# Substitutions at the interface of a nanobody and a DUF2218 protein

The target is a DUF2218 domain-containing protein from Actinomycetes, and the sequence used may be a single domain of it.

Target sequence: MTTAEGLVTTGRADRYLDQFAKHLAHQPGGIQARSDPDGSLLVDFGGATCRLRATADSLILYAEAAAPEELGGLQRRLTERLEQLGRRDGLAVRWSPDFIAAAPSEAGDHRGHGHHR

The site consists mostly of strands, where target L7, I60 and Y62 lie among polar residues such as E5, R51, R53 and S96. Adjoining loops contribute D38 and D57.

Starting nanobody: EVQLVESGGGLVQPGGSLTLSCAASGSVGRLYLMAWYRQAPGKKRELVAGILRKSLANYMDSVKGRFTISRDNAKNSVYLQMNSLRAEDTAVYYCTATDFGRGGSRNYKYWGQGTLVTVSS

Structure prediction before any mutation:
């Protein structure tokens, strides 16, 4: 099992988690999603999963897959959809480790996305 | 079951530095999020910094650039390096954590007893 953690710093984490869950319910795009009663969201990407959880100041992601390639695919898709959803707030997803470069990718999706220390 | 024990608090002059430590014991292999909160007299407890198991970290705005959170998973410990301390940093600092495997709860599950930091001339 390969795992990664993701972090989005935002004071609106609850709002974004709810909006993301609703977006997936209407436009799944091959993603299975389940909202749990405790407020977390479990996303299944057909070979990789991610649990999203909100705190007062962050959206926290825990992802796992059998291989780094599959995990990188999930990371790319979740990053794109979350950052699009949070464009007005400048949401940025940071991952550790970041496997996006390890996934079989189309051109233009390599590491170097402007992550800062 | 996890227990958290803080250390390193004390009295320090403005502009000084302290390092807080928090050691976790018990079923620590799945500690997912560890954080430092602080509470000053008469104020609500507030997040200072949080760190995920693979060392992604965030900080409240007023401490960015001055405080650094880190963790050592081999020692099940989390640290807060506090530099350029100011009087408004005076508070009881609490270590806190939650595990990944329980499903989503917004509340931190495990809390330490706190360590006092006083910044005063």
């Amino acid at each position: 099992m390969t795992t990664a953690e993701g972090l989005v710093t935002t004071g609106r984490a609850d709002r974004y988690l709810d909006q993301f869950a609703k977006h997936l319910a209407h436009q799944p795009g091959g993603i299975q999603a389940r909202s749990d009663p405790d407020g977390s969201l479990l996303v299944d990407f057909g070979g990789a999963t991610c649990r999203l959880r909100a705190t007062a100041d962050s959206l926290i992601l825990y992802a796992e897959a059998a291989a780094p390639e599959e995990l990188g695919g999930l990371q790319r898709r979740l990053t794109e959809r979350l950052e699009q959803l949070g464009r007005r707030d400048g949401l940025a997803v940071r991952w550790s480790p970041d496997f996006i470069a390890a996934a079989p990718s189309e051109a233009g999706d390599h590491r170097g996305h402007g992550h800062h220390r | 079951e996890v227990q958290l024990v803080e250390s390193g608090g004390g009295l320090v002059q403005p502009g000084g530095s302290l390092t807080l430590s928090c050691a976790a014991s018990g079923s620590v292999g799945r500690l997912y999020l560890m954080a430092w909160y602080r509470q000053a007299p008469g104020k609500k407890r507030e997040l200072v910094a949080g760190i995920l198991r693979k060392s992604l970290a965030n900080y409240m705005d007023s401490v960015k650039g001055r405080f650094t959170i880190s963790r050592d998973n081999a020692k099940n410990s989390v640290y807060l390096q506090m530099n350029s301390l100011r009087a408004e940093d005076t508070a009881v600092y609490y270590c806190t954590a939650t595990d990944f495997g329980r499903g989503g709860s917004r509340n931190y599950k495990y809390w330490g007893q706190g360590t006092l930091v006083t910044v005063s001339s």

Numbering is sequential along each chain and follows no antibody scheme. All structures and binding outcomes here are computational predictions, and none comes from an assay.

At the start, the binder's CDR2 lies along target E5–L7 and R94–P97, CDR1 covers target I60 and Y62, and CDR3 reaches target R53 and D38. Each trial modifies the working design, the best so far, and is compared with it.

## CDR1, CDR2 and the target's strands

Trial 1 combines N58S in CDR2 with G103N in CDR3, and the predicted binding verdict is unfavorable. Binder N58 rests against target L7 and hydrogen-bonds to target S58, whereas the shorter serine only grazes target L7 and T9. Binder position 103 makes marginal contact before and after. Lost reach at position 58 is a plausible cause, but neither substitution is isolated.

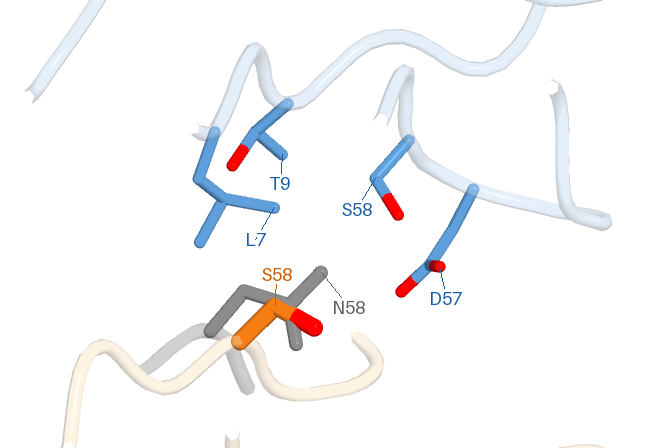
Binder N58S near target L7, T9 and S58, with the old side chain gray, the new one orange and target residues blue. In every panel, a dashed line is a polar contact in that particular model; some don't hold up in repeat predictions, and the text doesn't count them.

In trial 2, Y32H in CDR1 with L52H in CDR2 appears to impair predicted binding severely. Both original residues lie against target E5 and I60, and Y32 also meets target Y62. The variant cannot be placed reliably, so its contacts are unknown. Polar histidines may be poor cover for target I60.

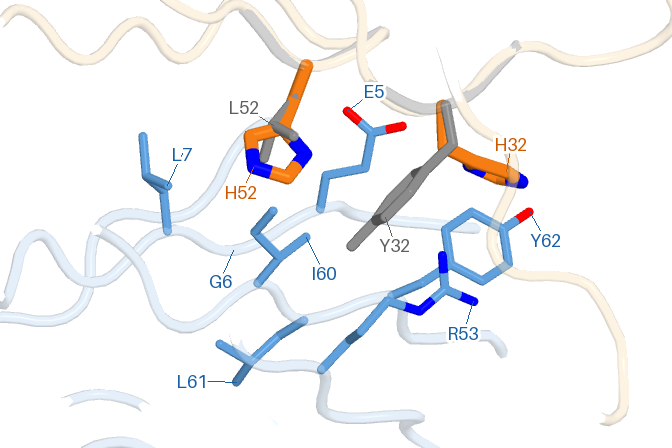
Y32H and L52H, laid onto the earlier pose, near target E5, I60 and Y62.

Trial 3 introduces Y32Q and, in CDR3, R102A, and the variant is predicted to bind more tightly than the working design. Glutamine gives up the tyrosine's packing and only brushes target E5 and Y62. Binder position 102 has no stable contact in either form, so the contacts do not explain the gain. Both substitutions are carried forward.

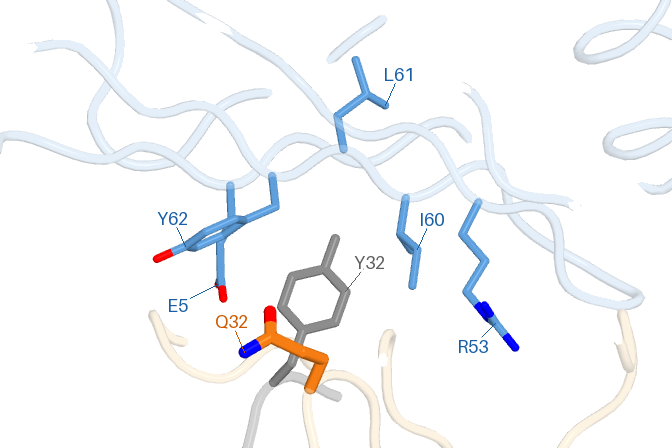
Y32Q near target E5, I60 and Y62.

In trial 4, the affinity of the variant carrying L56T and G103F is estimated to be far lower than that of the working design. Binder L56, in CDR2, spans target G6, L7 and R94–S96. Threonine adds hydrogen bonds to target E5 but leaves G6, L7 and S96, while binder F103 finds no lasting partner. The new polar bonds may not repay the lost nonpolar packing.

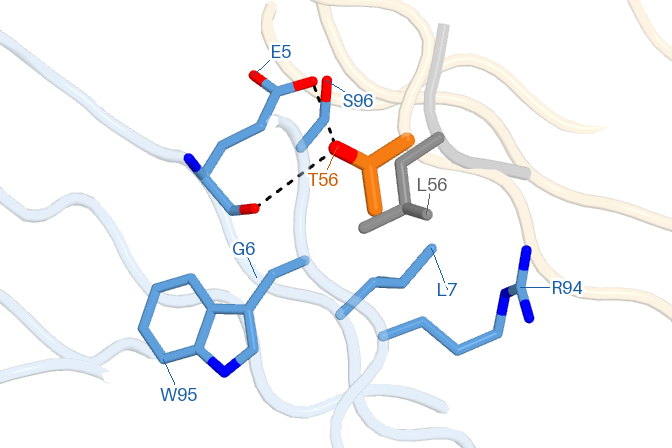
L56T near target E5, L7, R94 and W95.

Trial 5 tests L56W alone, and the result is much poorer predicted binding. Leucine's packing across the target strands gives way to a complex with no dependable pose. Tryptophan is also hydrophobic, which suggests that size and shape matter here.

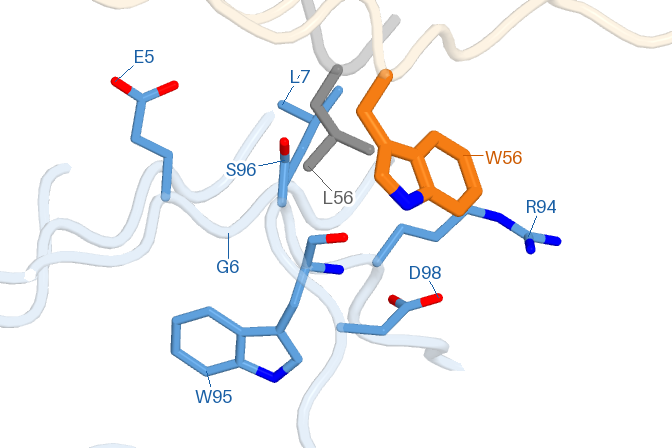
L56W near target G6, L7 and R94–S96.

If the binder takes N58E and R106E, as in trial 6, its complex is expected to form about as readily as before. Glutamate at position 58 preserves the contact with target L7 and the hydrogen bonds to target T9 and S58. In CDR3, E106 loses the arginine's contacts, including a salt bridge to target D18. These may be dispensable, or the two effects may cancel. Neither substitution is kept.

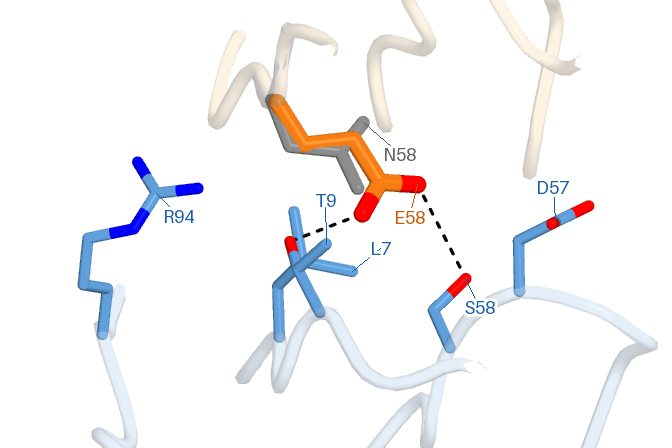
N58E near target L7, T9 and S58.

For K54L with Y108A in trial 7, the computed verdict is strongly unfavorable. In CDR2, leucine loses the lysine's hydrogen bond to target T3 and a backbone bond to target S96. In CDR3, alanine loses the tyrosine's hydrogen bond and packing with target D57. The binder also shifts on the target, perhaps because two separate polar attachments go at once.

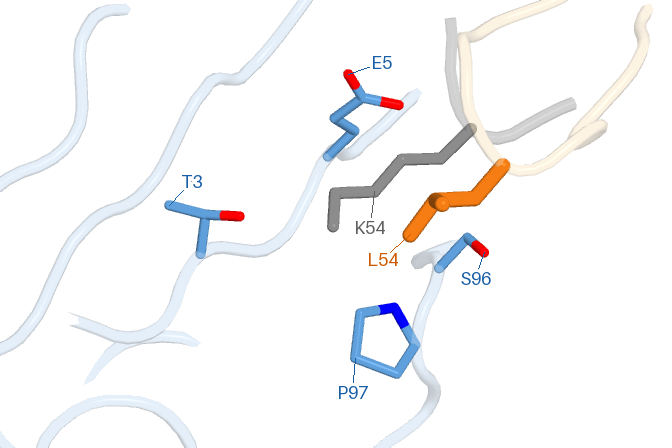
K54L near target T3, E5 and S96.

## CDR3 beside target D38, R51 and R53

In trial 8, D99L appears to improve predicted binding. The aspartate has no persistent contact, and leucine only skims target R53. Nearby, the backbones of binder G101 and A102 gain hydrogen bonds to target R51. Binder Q32 also settles against target I60, although binder F100 loses its packing with target R53. The benefit is probably indirect, through the conformation of CDR3. D99L joins the working design.

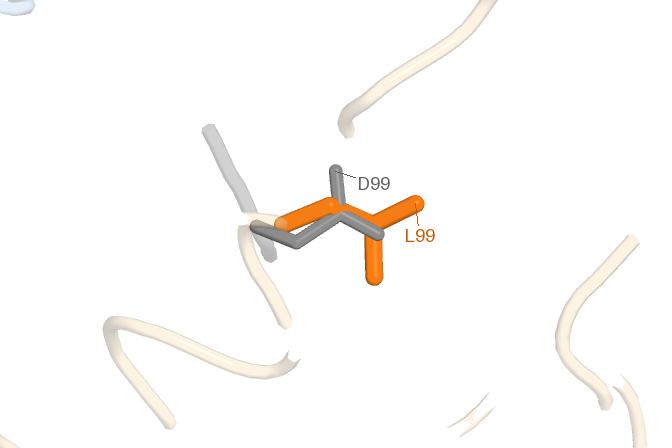
D99L, with no target residue close enough to be drawn.

The G101F variant of trial 9 is modelled to bind about as tightly as the working design. The ring lies against target D36, D38 and R51, but the backbone bonds from binder positions 101 and 102 to target R51 disappear, and other contacts rearrange. Gains and losses seem to balance, and glycine stays.

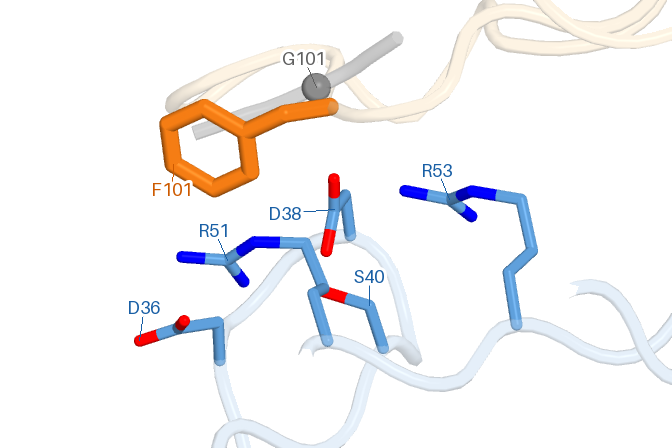
G101F near target D36, D38 and R51.

Trial 10 pairs N58E with G103N, and estimated affinity is far below that of the working design. Binder E58 holds target L7 and T9 but lacks the bond to target S58. Binder N103 loses the glycine's backbone bonds to target D38, and binder G101 lets go of target R51. Since N58E is part of a neutral pair in trial 6, G103N is the likelier cause, possibly because the loop needs glycine's flexibility.

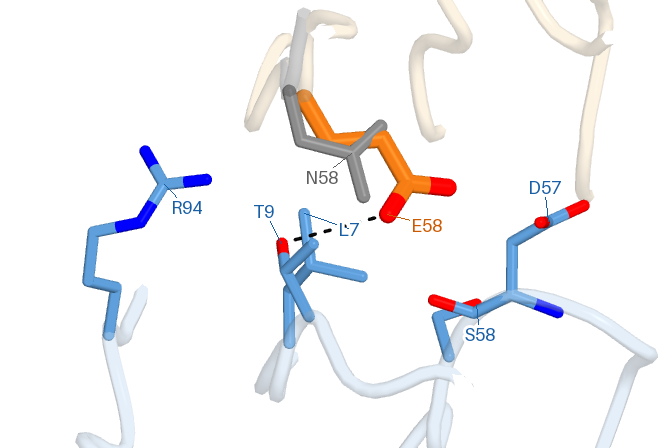
N58E near target L7, T9, D57 and S58.

## CDR2 along target T3, E5 and L7

Trial 11 makes L52N and A57I, and the outcome is much poorer predicted binding. Binder L52 covers target E5, L7 and I60, and the backbone of binder A57 bonds to target R94. No reliable pose emerges for the variant. A polar amide on a nonpolar patch could be responsible, as could added bulk at position 57.

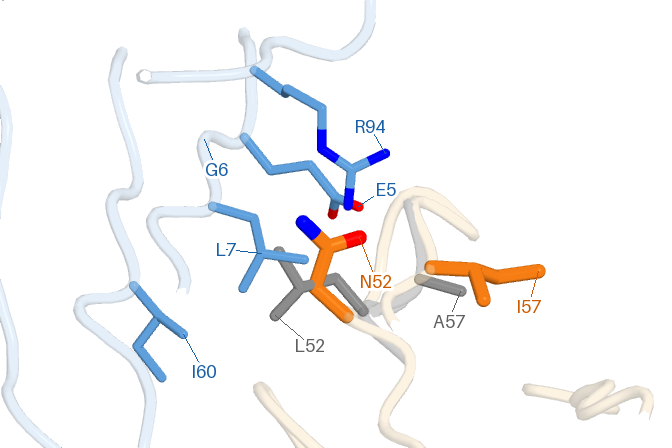
L52N and A57I, laid onto the earlier pose, near target L7, I60 and R94.

With K54M and S55R in trial 12, the complex is expected to form far less readily. Methionine still lies against target E5 and S96 but cannot make the lysine's hydrogen bonds to target T3. Binder R55 turns a faint contact with target E5 into no steady one, and binder N58 loses its hydrogen bonds. Removal of the lysine's amino group is a likely contributor.

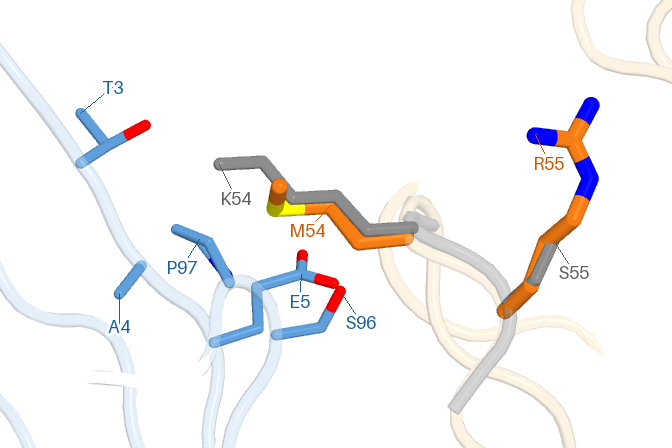
K54M and S55R near target T3, E5 and S96.

Trial 13 isolates K54L, and the predicted verdict is unfavorable. The backbone bond to target E5 survives, but the bonds to target T3 and the packing with target S96 do not. Each replacement of binder K54 loses target T3, which suggests a need for a long hydrogen-bond donor. The larger declines in trials 7 and 12 may owe something to the accompanying substitutions.

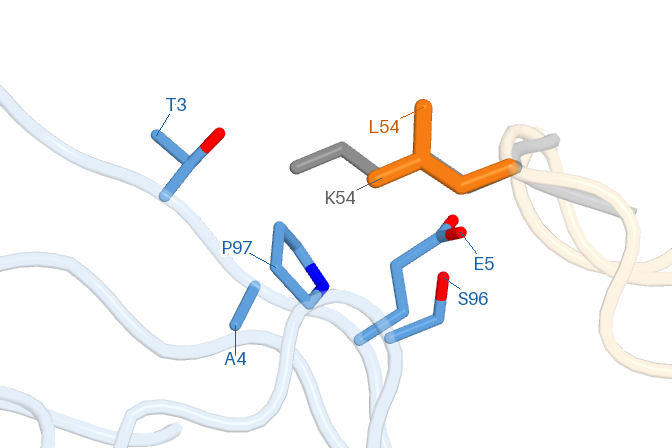
K54L near target T3, A4, E5 and S96.

In trial 14, L52V appears to impair predicted binding greatly. The variant has no trustworthy pose to set against leucine's contacts with target E5, L7 and I60. Valine is nonpolar but shorter and branched nearer the backbone, so hydrophobicity alone seems insufficient.

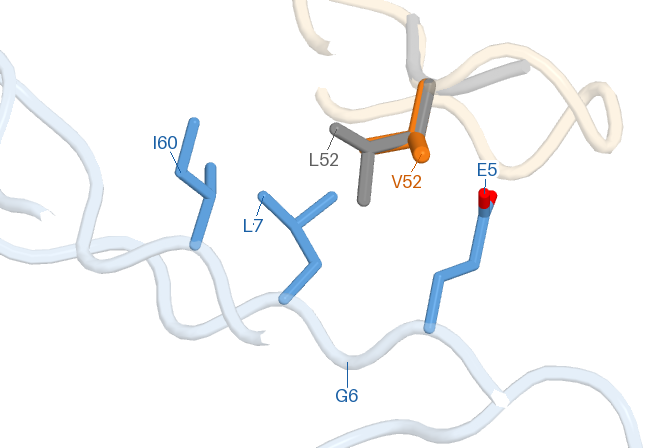
L52V, laid onto the earlier pose, near target E5, L7 and I60.

## The surfaces around target I60 and L7

Trial 15 combines N58E with F100I in CDR3, and the complex is predicted to be tighter than that of the working design. Binder E58 keeps the bonds to target T9 and S58. Where phenylalanine meets only target Y62, isoleucine fits against target R51, I60 and Y62, and its backbone bonds to target R53. Binder T98 also gains contact with target I60, and binder Q32 bonds to target E5. The contacts point toward F100I, although no variant isolates it. Both substitutions are retained.

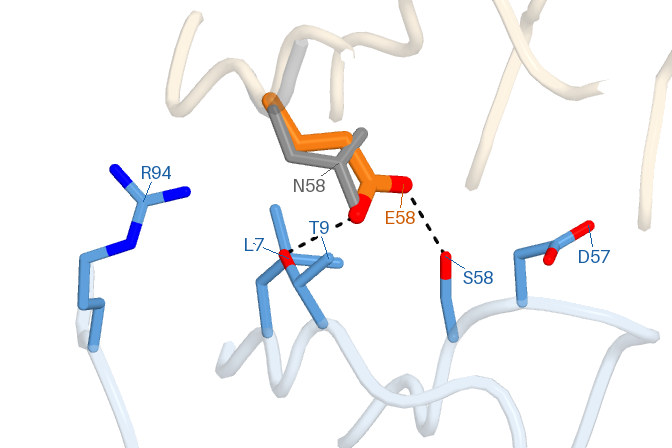
N58E near target L7, T9, S58 and R94.

Trial 16 applies L56E and E58W, and the result is much weaker predicted binding. It puts a charge where leucine lies against target L7 and W95, and a bulky ring where glutamate bonds to target T9 and S58. The variant's placement is uncertain, and either change could be responsible.

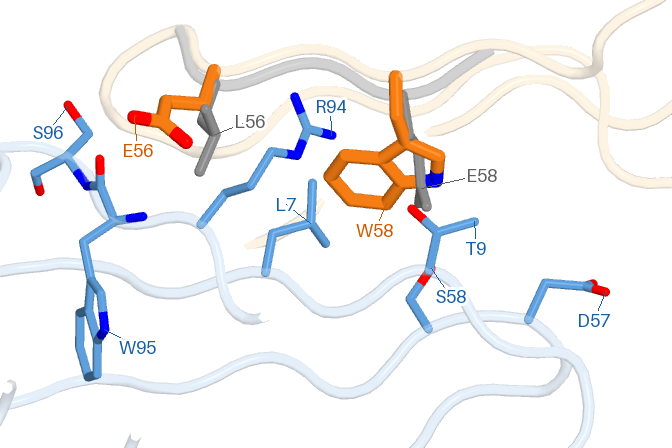
L56E and E58W, laid onto the earlier pose, near target L7, T9, S58 and W95.

## The whole interface

The best design comes from trial 15 and carries Y32Q, N58E, D99L, F100I and R102A. It is predicted to bind far better than the start, and its interface is modelled with confidence.

Final sequence: EVQLVESGGGLVQPGGSLTLSCAASGSVGRLQLMAWYRQAPGKKRELVAGILRKSLAEYMDSVKGRFTISRDNAKNSVYLQMNSLRAEDTAVYYCTATLIGAGGSRNYKYWGQGTLVTVSS

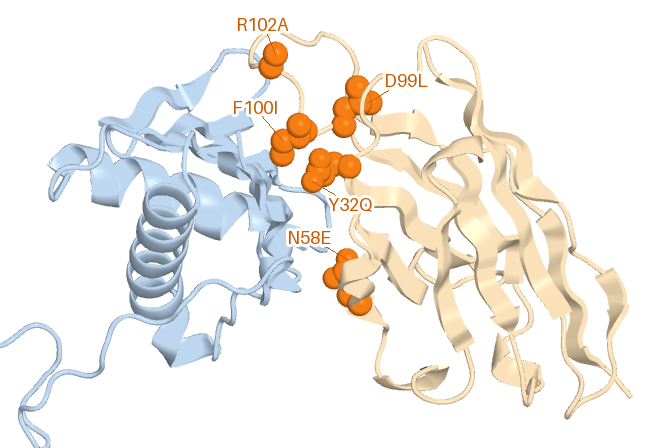
The final complex, with the target pale blue, the binder pale orange and side chains that differ from the start as orange spheres.

In CDR2, the predictions favor leucines at binder positions 52 and 56, covering target L7, I60 and R94–S96. They also favor lysine at 54, which bonds to target T3, and asparagine or glutamate at 58, which reaches target T9 and S58. In CDR1, glutamine at 32 is compatible with target E5 and I60.

In CDR3, the favored combination is leucine at 99, isoleucine at 100 against target R51, I60 and Y62, and small residues at 102 and 103. This loop's backbone supplies hydrogen bonds to target D38, R51 and R53.

The clearest things to avoid, because they lower predicted binding on their own, are a shorter side chain at binder position 52, a large ring at 56 and a nonpolar replacement at 54. Paired substitutions also argue, less directly, against polar residues at 52 or 56 and against replacing binder G103.